# An antibody against a molybdenum cofactor guanylyltransferase

The surface this antibody Fv covers on the Wohlfahrtiimonas molybdenum cofactor guanylyltransferase consists mostly of loops, bordered by a few helical residues. Every structure and outcome here is a computed prediction, with no laboratory measurement behind it.

Target sequence: MSRIIGLILSGGAGSRLGGVNKGLVDIAGKPLAAHVYDRLAPQVDAVYLSANHDQAAYRNICANIIEDQPEFYRDGPLAGLHSLIPYVDADDLIQVVTCDAPLLPRDLVAVQQDYLRAHQLDAVWPSDGERDHYGVLMVKGRCLPELTQLLKDQKRRIRDFLTQMNSGAVPFADPTAFINGNDSAALERIATILKDKTC

Starting antibody: VH: EVQLVESGPGLVQPSQSLSITCTVSGFSDTPDNIHWVRQSPGKGLEWLGVIFSIGITKYNAAFISRLSITKDNSKSQVFFKMNSLQPNDTAVYYCDREDESTGLIEYWGQGTLVTVSA VL: DVLMTQSPLSLPVSLGDQASISCRSSQTLPHEYGHYFLEWYLQKPGQSPKLLIYKASKVYYGVPDRFSGSGSGTDFTLKISRVEAEDLGVYYCFQGVGEQATFGGGTKLEIK

Structure prediction before any mutation:
Amino acid sequence: MSRIIGLILSGGAGSRLGGVNKGLVDIAGKPLAAHVYDRLAPQVDAVYLSANHDQAAYRNICANIIEDQPEFYRDGPLAGLHSLIPYVDADDLIQVVTCDAPLLPRDLVAVQQDYLRAHQLDAVWPSDGERDHYGVLMVKGRCLPELTQLLKDQKRRIRDFLTQMNSGAVPFADPTAFINGNDSAALERIATILKDKTC
Amino acid sequence: EVQLVESGPGLVQPSQSLSITCTVSGFSDTPDNIHWVRQSPGKGLEWLGVIFSIGITKYNAAFISRLSITKDNSKSQVFFKMNSLQPNDTAVYYCDREDESTGLIEYWGQGTLVTVSA
Amino acid sequence: DVLMTQSPLSLPVSLGDQASISCRSSQTLPHEYGHYFLEWYLQKPGQSPKLLIYKASKVYYGVPDRFSGSGSGTDFTLKISRVEAEDLGVYYCFQGVGEQATFGGGTKLEIK
């Protein structure tokens, strides 16, 4: 029986000048990545978190921590997805999310899975009418082995991966569902929404 | 494919403030950290500071007392302000995009020349 | 502060020559899995700098394979196996892990 595997990308933990690990920024009483975990975990069979730094802190959030392979260390989000290959089967579905988007729809996985099946796609991502959110990617496990050659060819963008397969955007009506904690105003909006128990 | 464009005043009087706007466009899968670098004939390339995607800043210690970097994500703009300019601050000022996931500064703006009159 | 010293300051060449540019840091640069976080940039006349090499030895996407980088610790080298006219300009090494970022002073590659 195929599984749905969640992957949380911690992303910017390794900025050159020791920037902030966004996933560990507290908001509404717990880290951003913990909010993301709480939204994703009920929708999937297992969750892995990709982190190259602060693994001890992230283990308080997710038991399954993975790190970029040495050859592709800090080569971008595709390196994080590549690190999941040993843990997934060809028939699995992989739901990727970023650690800084804590307002993910509680039906995200179901909606993306239904769309992927109805349109016979290998990969899907949400589009909210303002932008495409490629970091919230659902992809078939059998597509992941191609990542090795893409990374060796120094291709790092998620779109470089998507051109290898049949993929499409899934409409989502609410752009606030995919808001990232990219500044203090966004973090305050997120905190307000999270404290309002109707989300 | 990420593009950066600096927009600045060109000429600044001594002791006045410099304001430069960096407009960031193009597609990116990952968050941006925006660096500021200047280039002068006598000093080459000098790193001035960075604003991280989350809005936190770091500044070169030599400039920290007179430098402020802020941003407006809704306009995809980063604002550079430096106070108390002197003639030796004459330089080409660049904004640069660091990919937060890799730490690479891949994209530079075209630069804007700022001349501080003698 | 980490000081980055480049040599030579000027490197006159003939087209087709091999060229070698050195960058020395005042202290061991940070590294993980053998990857030293040092970049090389080329600034052609009238242009902004362009990334050539990252992690000391990895060639950036779209950069010709005649460019290579090597080194570890405090000593780093950029090599061009066969110089072409489009390679002329000023080469900068760069480090930016920790407290501050610093550039080398530049090496001008120019025709004899």
């Amino acid at each position: 029986m195929s599984r749905i595997i969640g992957l949380i990308l911690s992303g910017g933990a390794g900025s050159r000048l020791g920037g902030v690990n966004k996933g560990l920024v507290d908001i509404a009483g717990k880290p951003l990545a913990a909010h993301v975990y709480d939204r994703l975990a009920p929708q999937v069979d297992a969750v892995y978190l990709s982190a190259n730094h602060d693994q001890a802190a992230y283990r308080n959030i997710c038991a399954n921590i993975i790190e970029d392979q040495p050859e592709f260390y800090r080569d971008g989000p595709l390196a994080g997805l590549h690190s999941l290959i040993p843990y997934v089967d060809a028939d699995d579905l992989i739901q990727v999310v970023t650690c800084d988007a804590p307002l993910l729809p509680r039906d995200l996985v179901a909606v993306q899975q239904d769309y992927l099946r109805a349109h016979q796609l290998d990969a899907v991502w949400p589009s909210d009418g303002e932008r495409d959110h490629y970091g919230v990617l659902m992809v078939k496990g059998r597509c992941l082995p191609e990542l090795t050659q893409l990374l060796k060819d120094q291709k790092r963008r998620i779109r470089d991966f998507l051109t290898q397969m049949n993929s499409g955007a899934v409409p989502f009506a609410d752009p606030t569902a995919f808001i990232n904690g990219n500044d203090s105003a966004a973090l305050e909006r997120i905190a307000t929404i999270l404290k309002d128990k109707t989300c | 494919e990420v593009q950066l464009v600096e927009s600045g005043p060109g000429l600044v009087q001594p002791s006045q403030s410099l304001s430069i706007t960096c407009t960031v466009s193009g597609f990116s899968d990952t968050p941006d950290n925006i660096h500021w670098v200047r280039q002068s004939p006598g000093k080459g390339l000098e790193w001035l500071g960075v604003i991280f995607s989350i809005g936190i800043t770091k500044y070169n210690a030599a400039f920290i007392s007179r430098l402020s970097i802020t941003k407006d994500n809704s306009k995809s703009q980063v604002f550079f302000k430096m106070n108390s300019l002197q003639p030796n601050d004459t330089a080409v000022y660049y904004c640069d995009r660091e990919d937060e996931s890799t730490g690479l500064i891949e994209y530079w703006g075209q630069g804007t020349l700022v001349t501080v009159s003698a | 502060d980490v000081l980055m010293t480049q040599s030579p300051l000027s490197l006159p060449v003939s087209l087709g020559d091999q060229a070698s540019i050195s960058c020395r840091s005042s202290q061991t640069l940070p590294h993980e899995y053998g990857h030293y976080f040092l970049e090389w940039y080329l600034q052609k006349p009238g242009q902004s700098p362009k990334l050539l090499i990252y992690k000391a030895s990895k060639v950036y996407y779209g950069v010709p394979d005649r460019f290579s980088g090597s080194g570890s610790g405090t000593d780093f080298t950029l090599k061009i196996s066969r110089v072409e006219a489009e390679d002329l300009g000023v080469y900068y090494c760069f480090q930016g892990v920790g407290e501050q970022a610093t550039f080398g002073g530049g090496t001008k590659l120019e025709i004899k």

Numbering runs sequentially along each chain. Antibody residues are marked heavy-chain or light-chain, and unmarked residues are the target's. Each mutant is compared with the working design, the best so far.

## The heavy-chain loops and the Tyr73 patch

Q: Heavy-chain Ile54 rests against Val20 and Lys22, and heavy-chain Glu98 hydrogen-bonds to the Arg16 backbone. What do asparagine in place of the isoleucine and serine in place of the glutamate do to binding?

A: They are predicted to weaken it. The asparagine only grazes the target and the serine makes no lasting contact. Either loss could be responsible.

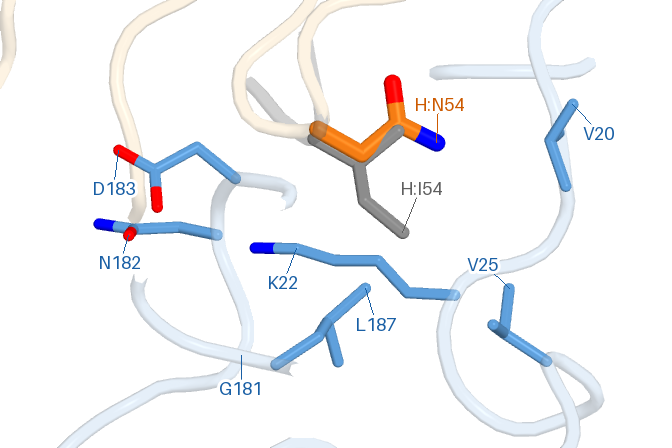
Asparagine in place of heavy-chain Ile54 near Val20 and Lys22, with the old side chain gray, the new one orange and target residues blue. Dashes in these pictures mark polar contacts in a single prediction; the text goes by what most predictions agree on, which may be fewer bonds.

Q: Light-chain Tyr33 hydrogen-bonds to Glu67 and lies against Pro70 and Tyr73, while heavy-chain Ser101 and light-chain Val97 only skim the target. Is it worth putting arginine, asparagine and isoleucine in their respective places?

A: Not for binding; no change is expected. The arginine forms a salt bridge with Glu67 and hydrogen-bonds to Asn52 and Tyr73, the asparagine meets Gly76, and the isoleucine remains marginal. Losing the Pro70 contact may offset these gains.

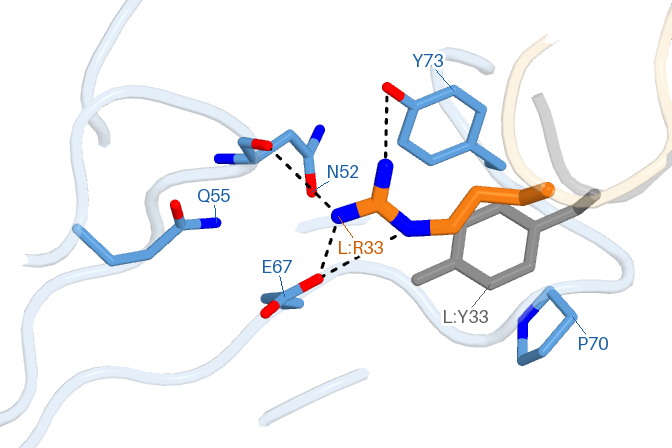
Arginine in place of light-chain Tyr33, with Asn52, Glu67, Pro70 and Tyr73.

Q: Light-chain Tyr61 leans on Lys155. In which direction does histidine in its place push binding?

A: Nowhere; predicted binding stays put. The histidine lies against Gln154 and hydrogen-bonds to it through its own backbone, apparently an even trade.

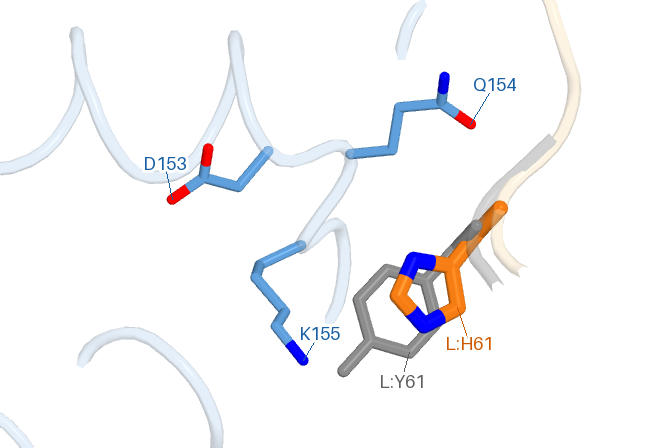
Histidine in place of light-chain Tyr61, beside Gln154 and Lys155.

## Around Arg16, Leu17 and Glu67

Q: Light-chain Gly96 makes a backbone hydrogen bond to Arg16, and light-chain Tyr60 has no stable contact. With alanine in place of the glycine and lysine in place of the tyrosine, is weaker binding predicted?

A: No, better binding is predicted, and this becomes the working design. The alanine nestles against Arg16 and Leu17, while the lysine only brushes Gln154. A methyl group filling a small gap is a plausible reason, though neither substitution is tested alone.

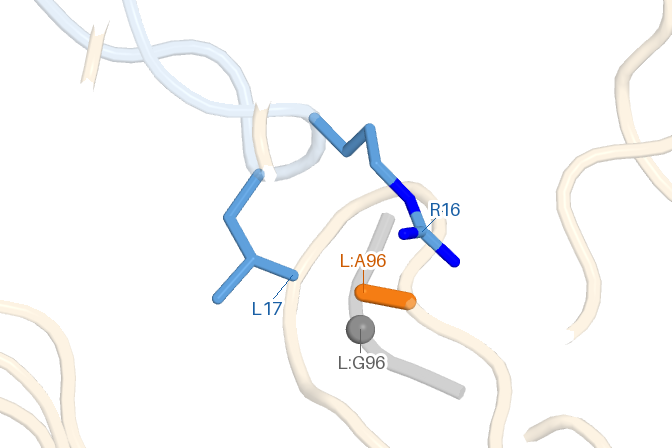
Alanine in place of light-chain Gly96, with Arg16 and Leu17.

Q: Heavy-chain Glu100 touches Gly14 and pairs with Lys22, light-chain Phe37 contacts Arg16, Tyr73 and Arg74, and light-chain Ala96 meets Arg16 and Leu17. Is there any benefit from histidine, tryptophan and valine in their respective places?

A: None; predicted binding falls sharply. The histidine loses the salt bridge, the tryptophan loses Tyr73, and the valine keeps the alanine's partners. Heavy-chain contacts with Ile158 and Pro77 also vanish, so added bulk may be shifting the antibody.

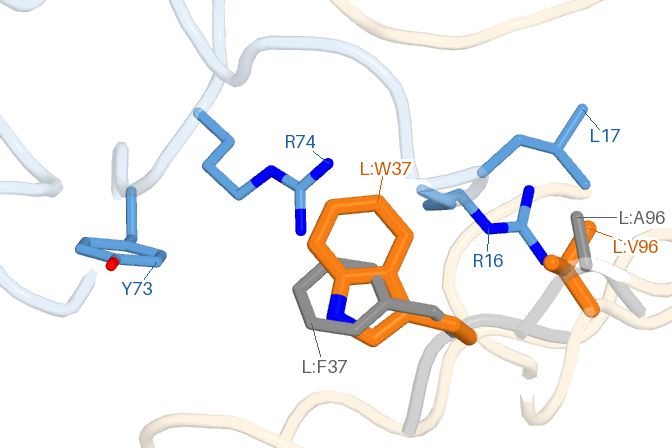
Tryptophan in place of light-chain Phe37 and valine in place of light-chain Ala96, among Arg16, Leu17, Tyr73 and Arg74.

Q: Light-chain Tyr33 still touches Glu67, Pro70 and Tyr73. Is a mutant with lysine in its place worth pursuing?

A: Yes, it is predicted to bind better and is carried forward. The lysine forms a salt bridge with Glu67 and lies along Tyr73, and neighboring light-chain Glu32 regains a hydrogen bond to Tyr73. Charge pairing probably helps. Arginine made the same bridge without a net gain, so either shape matters too or its companion substitutions masked a benefit.

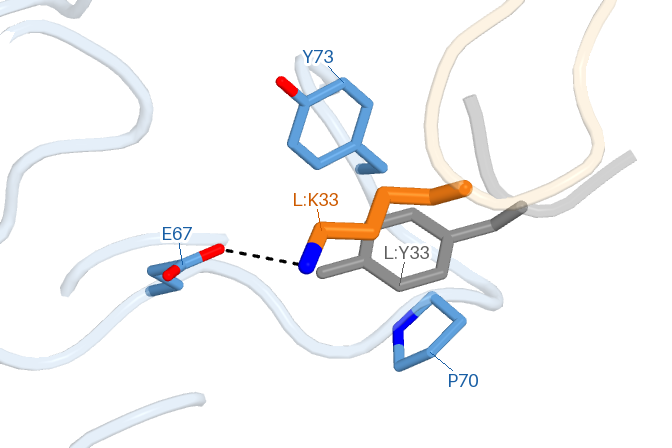
Lysine in place of light-chain Tyr33, with Glu67, Pro70 and Tyr73.

## Around Lys22, Asp75 and the glycine-rich loop

Q: Heavy-chain Ile54 sits on Val20 and Lys22, heavy-chain Glu100 now only grazes the target, and light-chain Lys55 bonds to Asp75 and the Tyr73 backbone. What do serine, histidine and phenylalanine in their respective places do to binding?

A: They weaken it greatly in the prediction. The serine and histidine scarcely reach the target, and the phenylalanine rests on Arg74 without either of the lysine's bonds. Losing nonpolar packing and a charge pair together probably accounts for the drop.

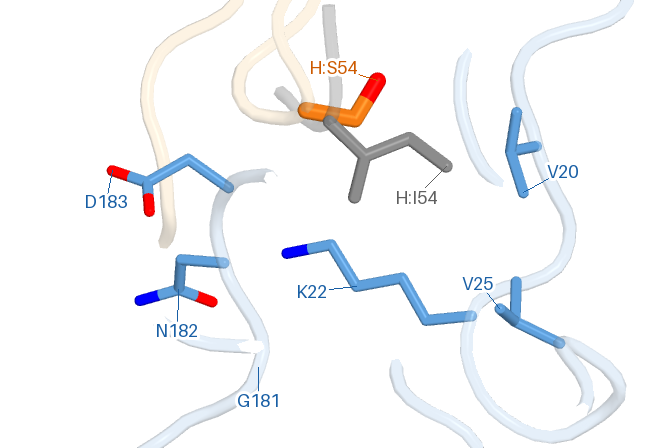
Serine in place of heavy-chain Ile54, near Val20, Lys22 and Asn182.

Q: Consider leucine in place of heavy-chain Ile54, which lies on Val20 and Lys22. Add proline in place of light-chain His31, which has no regular partner, and threonine in place of light-chain Lys58, which bonds to the Glu71 backbone. Worth it?

A: Probably, yes. A gain is predicted, and all three enter the working design. The leucine spans Lys22, Asn182 and Asp183, while the proline stays clear of the target and the threonine skims Gln154. Leucine may reach across a surface that asparagine and serine could not cover, but the credit cannot be divided.

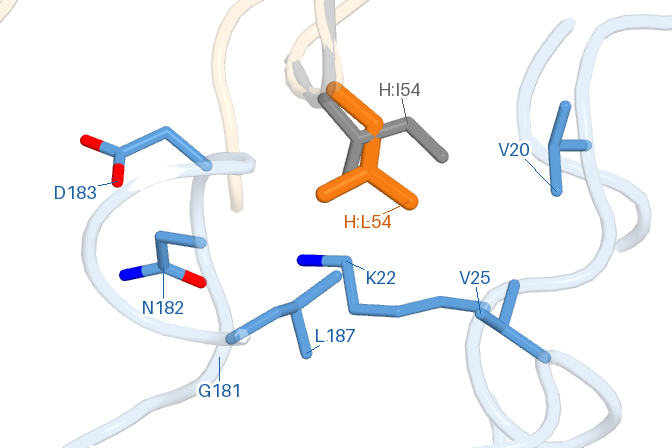
Leucine in place of heavy-chain Ile54, with Val20, Lys22, Asn182 and Asp183.

Q: Heavy-chain Phe52 covers Ser15, Leu17 and Gly19, and light-chain Ala96 meets Arg16 and Leu17. In which direction do methionine in place of the phenylalanine and aspartate in place of the alanine push binding?

A: Downward, by prediction. The aspartate adds a salt bridge with Arg16, but the methionine keeps only Gly19. Losing the broad ring, or setting a charge beside Leu17, may cost more than the bridge earns.

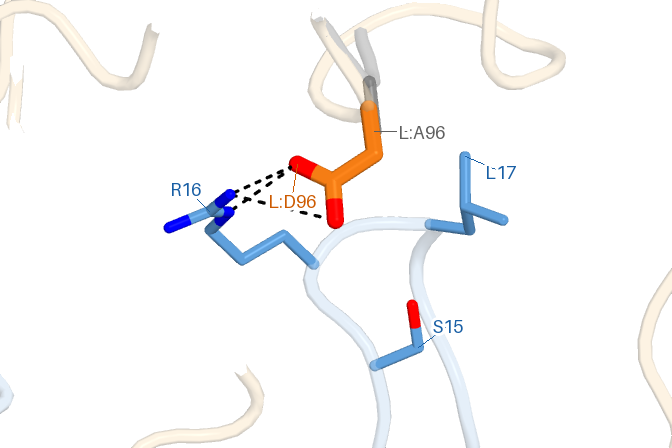
Aspartate in place of light-chain Ala96, with Ser15, Arg16 and Leu17.

Q: Heavy-chain Thr102 lies on Arg74 and Asp75, light-chain Val59 makes a backbone bond to Gln154, and light-chain Ala96 abuts Arg16 and Leu17. Is weaker binding expected with lysine, tyrosine and tryptophan in their respective places?

A: Yes, much weaker binding is predicted. The lysine and tryptophan keep the same neighbors, but the tyrosine loses the Gln154 bond, and heavy-chain Glu100 loses its salt bridge with Lys22. Crowding is a reasonable guess, particularly where tryptophan replaces a methyl group.

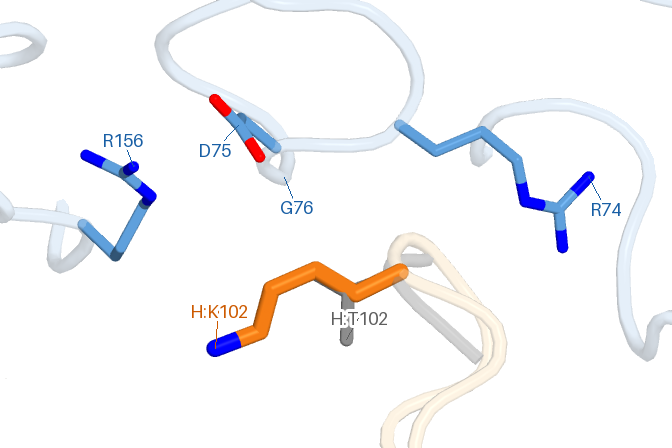
Lysine in place of heavy-chain Thr102, with Arg74, Asp75 and Arg156.

Q: Heavy-chain Ser53 brushes Lys22, Asn182 and Asp183. Is there any benefit from arginine in its place, together with glycine in place of light-chain Ala96, which touches Arg16 and Leu17?

A: None; the pair is a predicted liability. The arginine settles on Asn182 without pairing with Asp183, and the glycine trades packing for its earlier backbone bond. This fits a useful role for the methyl group, although a positive charge near Lys22 could also hurt.

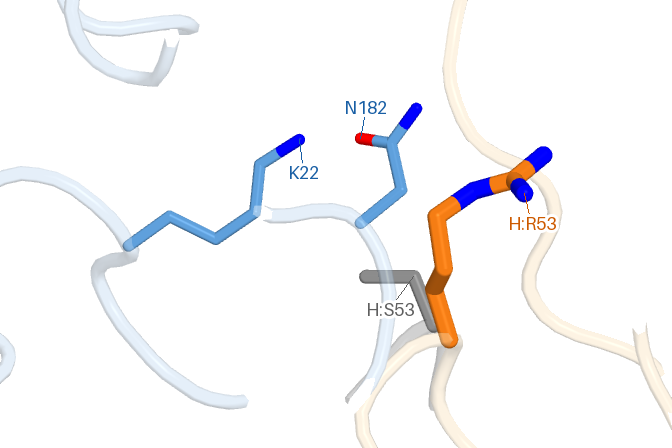
Arginine in place of heavy-chain Ser53, beside Lys22 and Asn182.

## The rim and the Arg16 side of the interface

Q: Heavy-chain Phe27 rests on Tyr134 and Arg159, and heavy-chain Gly103 makes a backbone bond to Arg16. Is a mutant with valine in place of the phenylalanine and leucine in place of the glycine worth pursuing?

A: Not for binding, which is computed to be about the same. The valine hardly reaches Arg159, while the leucine keeps the bond and adds packing against Ala13, Arg16 and Arg74. Loss and gain may cancel.

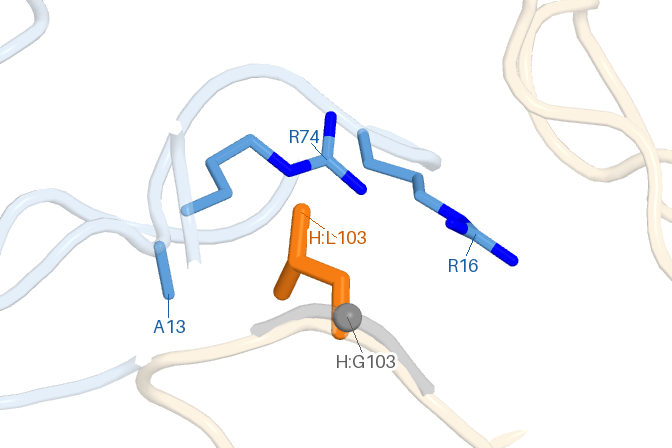
Leucine in place of heavy-chain Gly103, among Ala13, Arg16 and Arg74.

Q: Light-chain Tyr61 now lies against Gln154 and makes a backbone bond to it. What does histidine in its place do in this setting?

A: Nothing notable; predicted binding holds steady. Both contacts persist, suggesting that either ring serves.

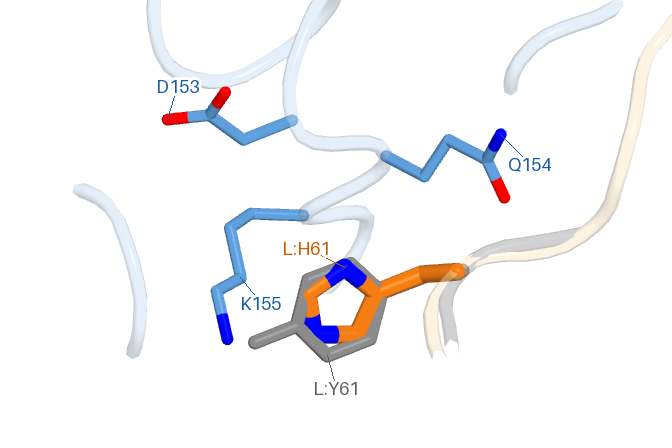
Histidine in place of light-chain Tyr61, near Asp153, Gln154 and Lys155.

Q: Heavy-chain Glu98 hydrogen-bonds to Ser15, light-chain His35 bonds to the Pro70 backbone and touches Tyr73, and light-chain Phe37 contacts Arg16, Tyr73 and Arg74. Is it worth putting asparagine, leucine and tyrosine in their respective places?

A: Probably not; binding is predicted to fall. The asparagine loses Ser15, the leucine keeps only Tyr73, and the tyrosine retains just a backbone bond to Arg16. These uncompensated losses probably add up.

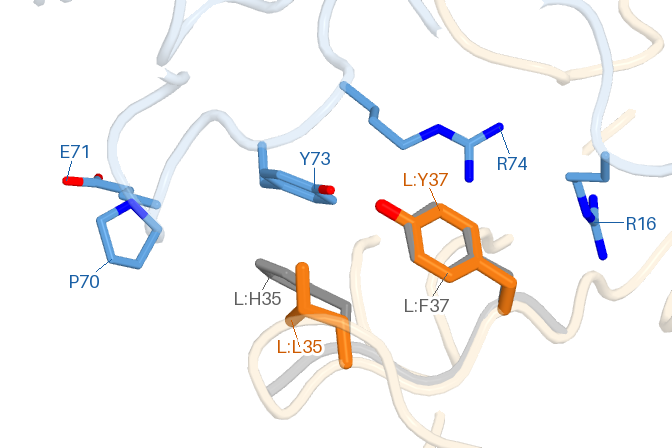
Tyrosine in place of light-chain Phe37 and leucine in place of light-chain His35, with Arg16, Pro70, Tyr73 and Arg74.

## The complete interface

The best design carries heavy-chain Leu54 and light-chain Pro31, Lys33, Thr58, Lys60 and Ala96. It is predicted to bind far better than the starting antibody, with a confidently modelled interface.

Final antibody: VH: EVQLVESGPGLVQPSQSLSITCTVSGFSDTPDNIHWVRQSPGKGLEWLGVIFSLGITKYNAAFISRLSITKDNSKSQVFFKMNSLQPNDTAVYYCDREDESTGLIEYWGQGTLVTVSA VL: DVLMTQSPLSLPVSLGDQASISCRSSQTLPPEKGHYFLEWYLQKPGQSPKLLIYKASTVKYGVPDRFSGSGSGTDFTLKISRVEAEDLGVYYCFQAVGEQATFGGGTKLEIK

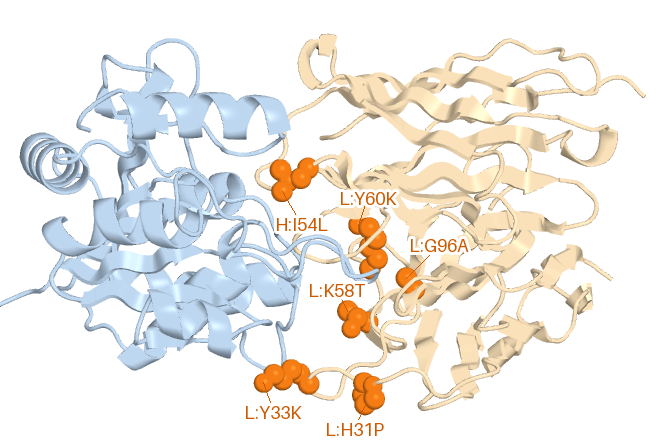
The final complex, with the target pale blue, the antibody pale orange and side chains that differ from the start as orange spheres.

The predictions favor a close fit around Ser15, Arg16 and Leu17: alanine at light-chain 96, phenylalanine at heavy-chain 52 and light-chain 37, and glutamate at heavy-chain 98. They also favor a sizeable aliphatic side chain at heavy-chain 54, beside Lys22.

Complementary charges recur, with light-chain Lys33 facing Glu67, light-chain Lys55 facing Asp75, light-chain Glu39 facing Arg16, and heavy-chain Glu100 facing Lys22. Light-chain 61 accepts tyrosine or histidine.

The predictions disfavor mutants with bulk or charge at light-chain 96, small polar residues at heavy-chain 54, or replacements for heavy-chain Glu98 and Glu100. These warnings all come from combined substitutions, so the best-isolated preference is lysine opposite Glu67.